Tuning a minibinder against pyrimidine dimer DNA glycosylase

The target was pyrimidine dimer DNA glycosylase, an enzyme that begins the repair of ultraviolet-damaged DNA.

Target sequence: MRMWLVPPSHMCRKHLLGEHVELHMLLGTLKKGKSITGFLSGGLIDPCRMYKRHGELVREMERRGYAHNSPLTEEECTEALRDYDCSTAHIDINANALELRRRCRECARLIPPEAVQS

Starting minibinder, 67 residues: QNELHLSLAKYFMEALELFREEEDENFDRLEEAIEKYYYATRAGASKEELDRLFDETIKAFKEFLDQ

A model of the two together, with the target as the first chain:
């Protein structure tokens, strides 16, 4: 599971829809009480940003005309995270943007060079 | 519980259709995992079986999305 946190408009269709799926998987994993420690230590997820990020992805999906019914409510996220310490996550968004440009030709076209600094 | 798994399985079936036209060798594995999970939720499989099938679906998505 991985949260990119790159501006959704900079992500190709596959990566945009992919991160949307990964947030639902993250919520499901949390609701099952399964450990997420490996994803946290790898800098891959920030669970406390899940609800806000989901909304960002949905707004871009709507702008592009990707229709689907996939509610993810603030109440669900709050309950799933009630015992989670939000200070334990760290995501390097610039590193994520670099990785998207490296692995994906379409994301490389969408992410302007000035959005990635180093 | 069953409500959690049913809602997740329905979501995964919808997501599968969004990815169907992607030319990807891992799509068939993803389709198989999602369908198995979905039909098991509809059949009222045990919590333990549904937890296992959810984890298998996550693994299939990881293989599909991480290439």
């Amino acid at each position: 599971m991985r949260m990119w946190l790159v501006p959704p408009s900079h992500m190709c269709r596959k990566h945009l829809l992919g991160e949307h799926v990964e947030l639902h998987m993250l919520l499901g994993t949390l609701k099952k009480g399964k450990s997420i420690t490996g994803f946290l230590s790898g800098g891959l997820i920030d669970p406390c940003r899940m609800y806000k990020r989901h909304g960002e992805l949905v707004r871009e999906m709507e702008r592009r005309g990707y229709a689907h019914n996939s509610p993810l409510t603030e109440e669900e996220c709050t309950e799933a995270l009630r015992d989670y310490d939000c200070s334990t996550a760290h995501i390097d968004i610039n590193a994520n943007a670099l990785e998207l440009r490296r692995r994906c030709r379409e994301c490389a076209r969408l992410i302007p060079p000035e959005a990635v600094q180093s | 519980q069953n409500e959690l798994h049913l809602s997740l399985a329905k979501y995964f079936m919808e997501a599968l259709e969004l990815f169907r036209e992607e030319e990807d060798e891992n799509f068939d594995r993803l389709e198989e995992a999602i369908e198995k999970y979905y039909y098991a939720t509809r059949a009222g499989a045990s919590k333990e079986e549904l937890d296992r099938l959810f984890d298998e679906t996550i693994k299939a998505f990881k293989e599909f999305l991480d290439q």

The site was mostly helical. The target's L17, G18, V21, M25 and G28 formed a nonpolar stretch alongside H20, E22 and H24, with basic residues at both ends: R13, K14 and R103 at one, and K31, K32 and K34 at the other. The binder approached it with helices 1 and 3.

All structures and binding outcomes here were computed by structure prediction, not measured. Each trial made two mutations in the template, the best design so far, which stayed in place unless outperformed. Paired mutations shared the credit or blame.

1. L18I and L65K came out far behind the starting design in the prediction. Binder I18 still lay against the target's L17 but lost a backbone hydrogen bond to R13. Binder K65 gave up leucine's contact with target G18 and only grazed K14, H15 and R103, probably unwelcoming neighbors for a positive charge.

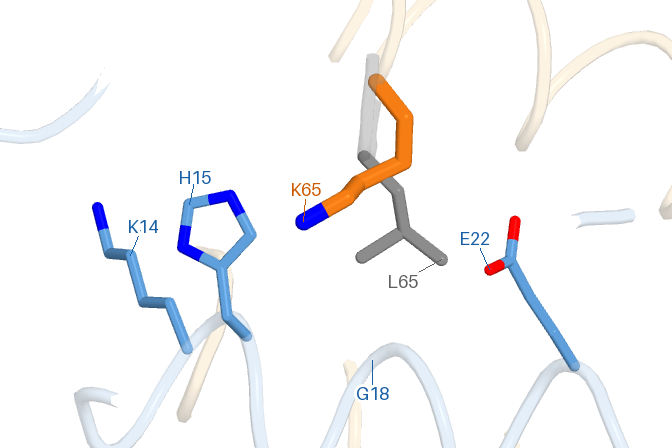
L65K near the target's K14, H15, G18 and E22, with the old side chain gray, the new one orange and target residues blue. Dashes in these pictures mark polar contacts in a single prediction; the text goes by what most predictions agree on, which may be fewer bonds.

2. F54K with F61V was computed to be unfavorable. Binder F54 had covered the target's G28 and K32, whereas lysine brought a like charge close to K32 and K34. Binder V61 kept target M25 but no longer reached V21. Repulsion and lost packing may both have contributed.

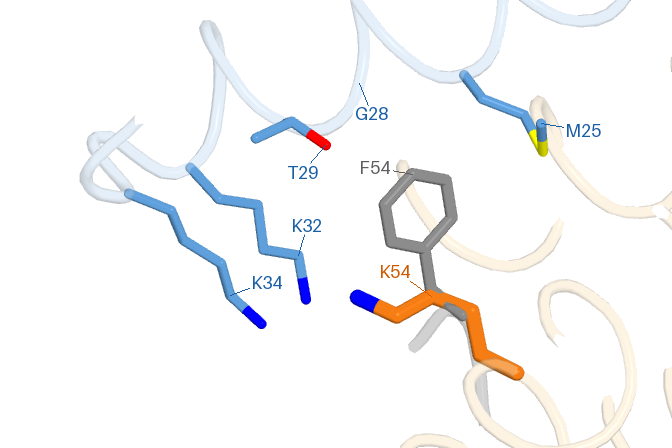
F54K with the target's M25, G28, T29, K32 and K34.

3. A15F and D51N were predicted to diminish binding sharply. Binder F15 gained packing against the target's L17 and V21, and binder N51 hydrogen-bonded to K32. However, binder Y11 lost its contacts with target H20, suggesting that the added bulk may have displaced helix 1.

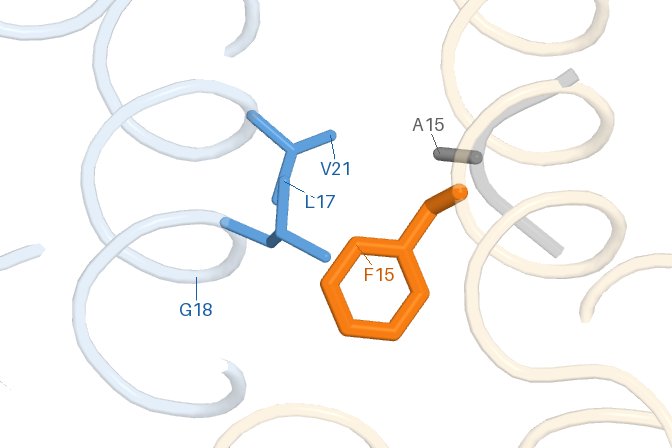
A15F beside the target's L17, G18 and V21.

4. Y11V with E14L left predicted binding about the same. Binder V11 retained the target's H24 and S70 but lost H20, V21 and all of tyrosine's hydrogen bonds, while L14 stayed peripheral. The binder's F12 and A15 moved onto target V21, perhaps compensating. The template was kept.

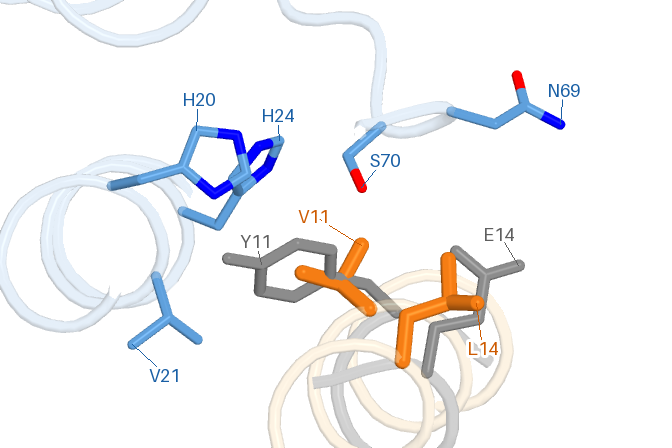
Y11V and E14L with the target's H20, V21, H24, N69 and S70.

5. D51Q and L65A underperformed badly in silico. Binder Q51 still touched target K32 but lost the backbone hydrogen bond to it, and binder D55 lost its salt bridge there. Alanine at binder position 65, apparently too short to reach target G18, made no lasting contact.

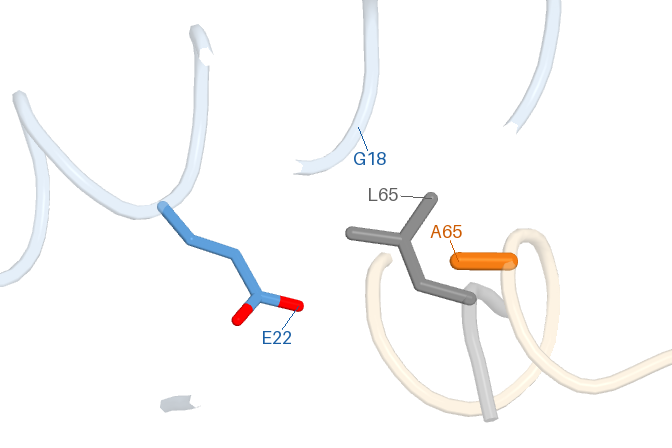
L65A opposite the target's G18 and E22.

6. L18M and E22F came out ahead in the prediction. Binder M18 preserved leucine's contacts with the target's R13 and L17. In the binder's loop, F22 replaced a glutamate that had scarcely reached target K14, and it lay against both R13 and K14. The long stems of these basic residues can support an aromatic ring, a plausible source of the gain. Both mutations entered the template.

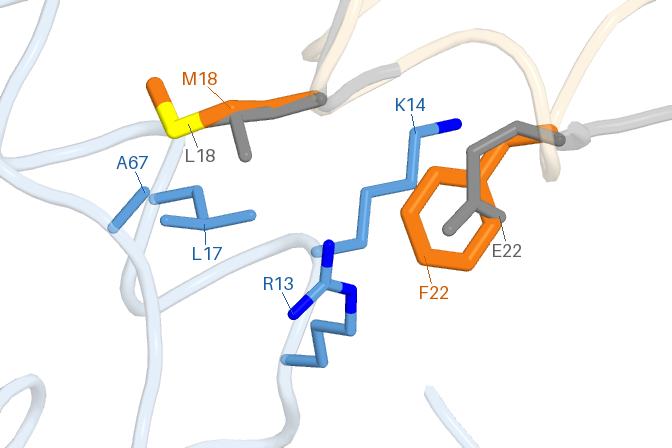
L18M and E22F with the target's R13, K14, L17 and A67.

7. With F61Y and F64L, predicted binding was much weaker. Binder Y61 touched the target's V21 and M25 as before, and its hydroxyl gained no hydrogen bond to the target. Binder L64 kept the backbone hydrogen bond to target K14 but lost the ring's packing there, a possible cost.

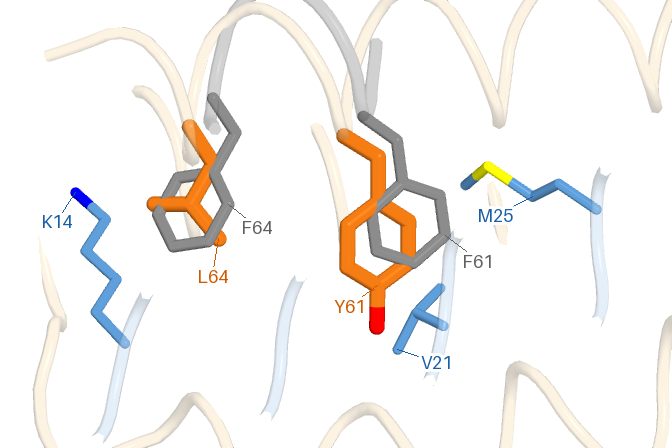
F61Y and F64L with the target's K14, V21 and M25.

8. F19L and F22D made little difference in silico. Binder L19 kept target L17 and traded G18 and V21 for K14, while D22 lost the ring's hold on R13 and K14. Binder E21 switched its salt bridge from target R13 to K14, and M18 reached target Y66. These adjustments may have offset the losses, and the template stood.

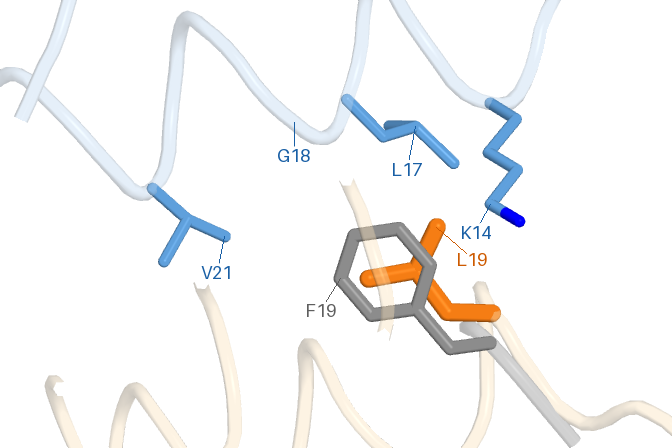
F19L among the target's K14, L17, G18 and V21.

9. L8V with E21R was computed to be strongly unfavorable. The shorter binder V8 only brushed target G28. Binder E21 had formed a salt bridge with target R13, so arginine there presumably turned attraction into repulsion.

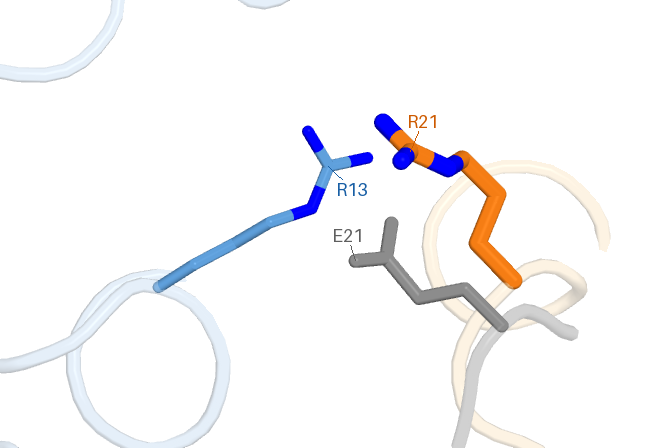
E21R facing the target's R13.

10. Y11R with E21R also fell far behind in the prediction. Binder R11 hydrogen-bonded to the target's H20 and S70 and still lay against V21 and H24. Binder R21 again sat near target R13, and binder F22 lost its contact with that residue. Two large losses sharing E21R made the charge reversal the likely culprit, though it was never tried alone.

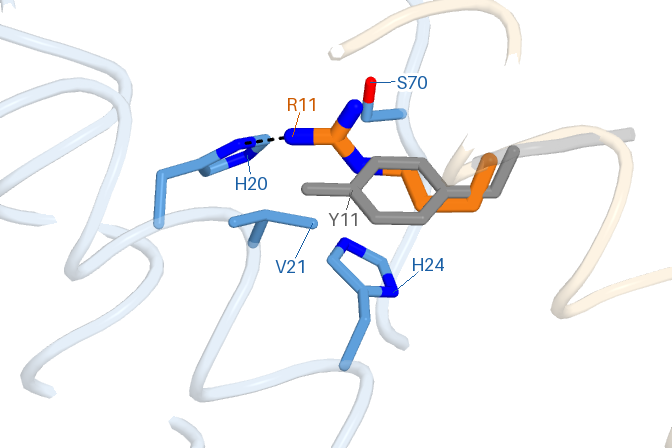
Y11R with the target's H20, V21, H24 and S70.

11. D51F and D66S underperformed in silico. Binder F51 touched target K32 but could not keep aspartate's salt bridge, and binder S66 lost the one to target R103. Binder D55 also parted from K32. The likely cost was poorer charge pairing at both ends of the site.

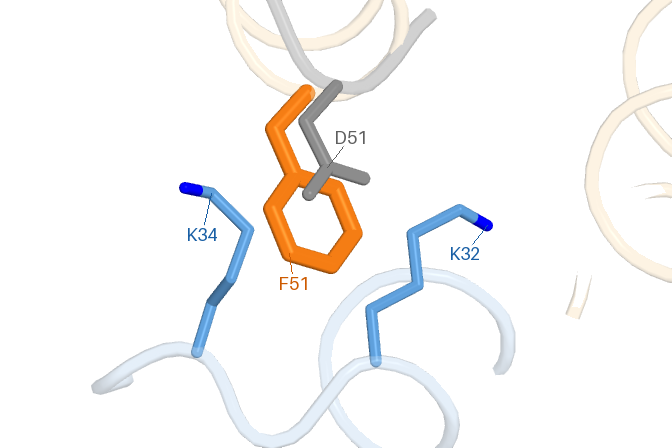
D51F near the target's K32 and K34.

12. Predicted binding was weaker with F12Y and I58V. Both binder positions still rested on target M25, so the contacts did not explain the decline. An added hydroxyl or a shorter side chain may simply have suited that nonpolar surface less well.

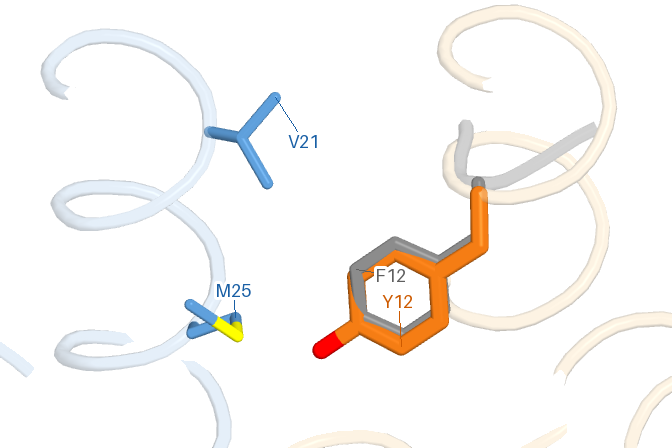
F12Y beside the target's V21 and M25.

13. F61H and L65M were predicted to boost binding. Binder H61 kept the ring's packing on the target's V21 and M25 and added hydrogen bonds to E22 and the G18 backbone. Unlike the tyrosine tried earlier, histidine thus found polar partners on the target. Binder M65 gave up target E22 but spread across K14, H15 and G18, as its flexibility might allow. Both mutations were carried forward.

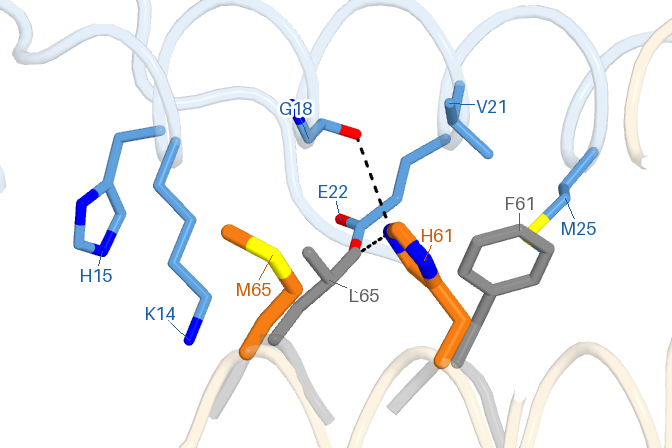
F61H and L65M with the target's K14, H15, G18, V21, E22 and M25.

14. T57A with F64M came out well behind in the prediction. Binder position 57 hardly touched target M25 in either form. Binder M64, like leucine before it, kept the backbone hydrogen bond to target K14 but lost the packing. The repetition suggested that the phenylalanine ring mattered.

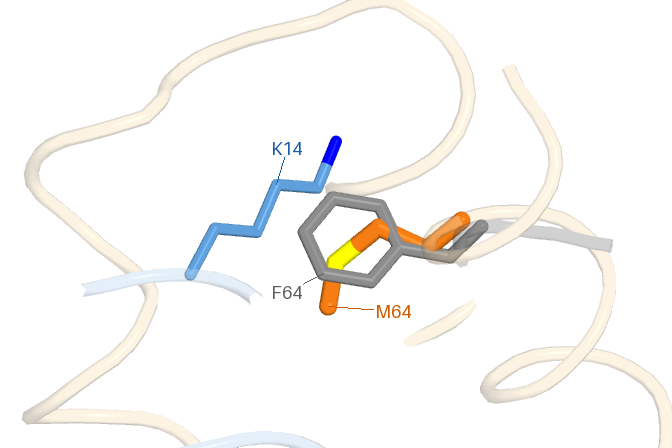
F64M next to the target's K14.

15. L8I and F22W were predicted to diminish binding greatly. Binder I8 made closer contact with target G28, while W22 kept K14 but lost R13. Aspartate had lost both without an overall penalty, so that missing contact was not a sufficient explanation. A wider shift may have mattered, since binder E21 stopped packing against target R13 and H61 lost its bond to the G18 backbone.

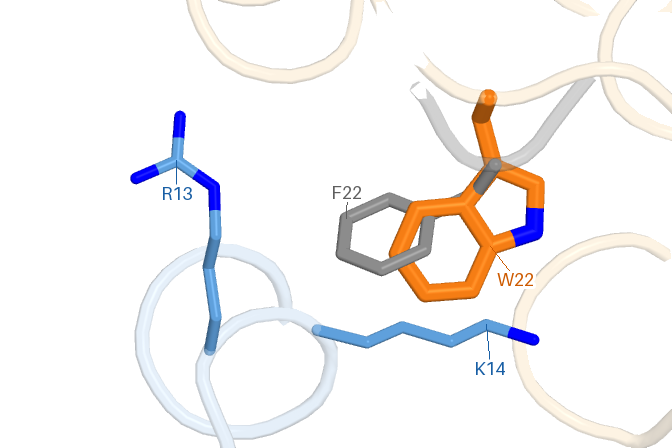
F22W with the target's R13 and K14.

16. H5N and Y11F outperformed the template in silico. Binder N5 hydrogen-bonded to target K32, which histidine had merely touched. Binder F11 shed tyrosine's hydrogen bonds yet still packed against the target's H20, V21, H24 and S70. As with valine earlier, the hydroxyl appeared dispensable. Both mutations joined the template.

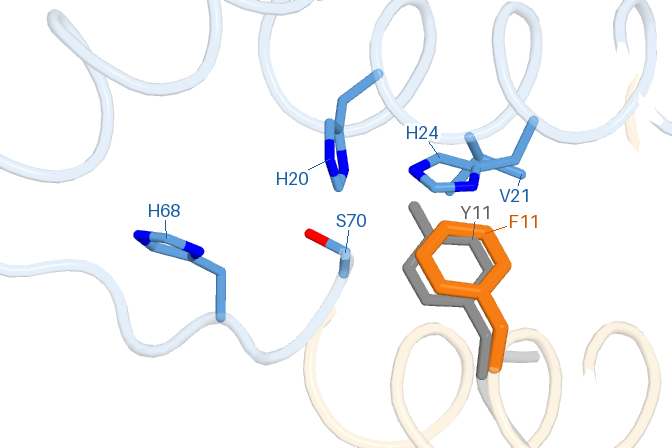
Y11F among the target's H20, V21, H24, H68 and S70.

17. E14K with M65F was computed to be unfavorable. Binder position 14 remained at the fringe, near target N69. Binder F65 kept the target's K14 and G18 but lost packing on H15, and its backbone hydrogen bond moved from R103 to H15. A rigid ring may have fitted less well than methionine.

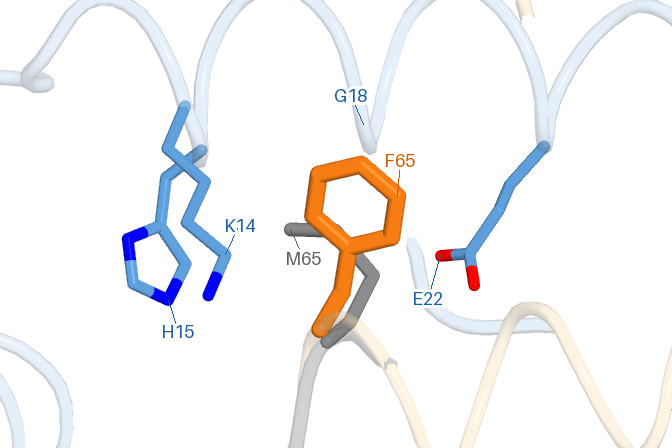
M65F with the target's K14, H15, G18 and E22.

The best design came from trial 16 and carried H5N, Y11F, L18M, E22F, F61H and L65M. It came out far ahead of the start in the prediction, with a confidently modelled interface.

Final sequence: QNELNLSLAKFFMEALEMFREFEDENFDRLEEAIEKYYYATRAGASKEELDRLFDETIKAHKEFMDQ

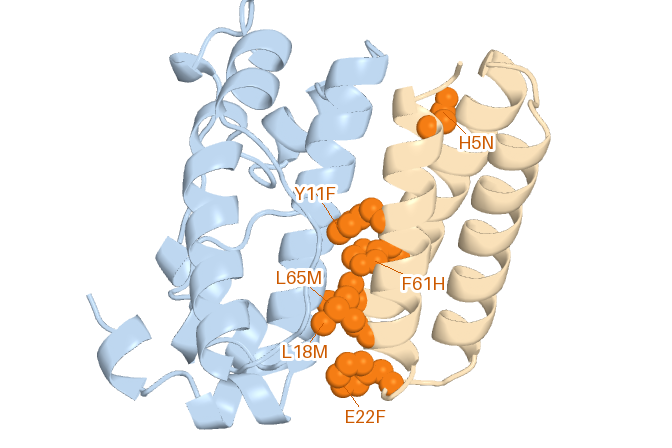
The final complex, with the target pale blue, the binder pale orange and side chains that differ from the start as orange spheres.

The predictions favored nonpolar coverage of the site's center: binder F11 against the target's H20, V21 and H24, M18 and F19 against L17, and F12, F54 and I58 around M25. Binder position 61 did best with histidine, which both packed and hydrogen-bonded to target E22. Around target K14, the preferred binder residues were phenylalanine at 22 and 64 and flexible methionine at 65, although 22 also tolerated aspartate in one pairing.

At the basic ends, the predictions favored acidic or hydrogen-bonding partners: binder E21 for target R13, D66 for R103, N5 and D51 for K32, and D55 for K34. With the caveat that mutations came in pairs, they argued against positive charges at binder positions 21, 54 and 65, removing the acids at 51 and 66, losing the ring at 64, shortening 65, and adding bulk at 15 or beyond phenylalanine at 22.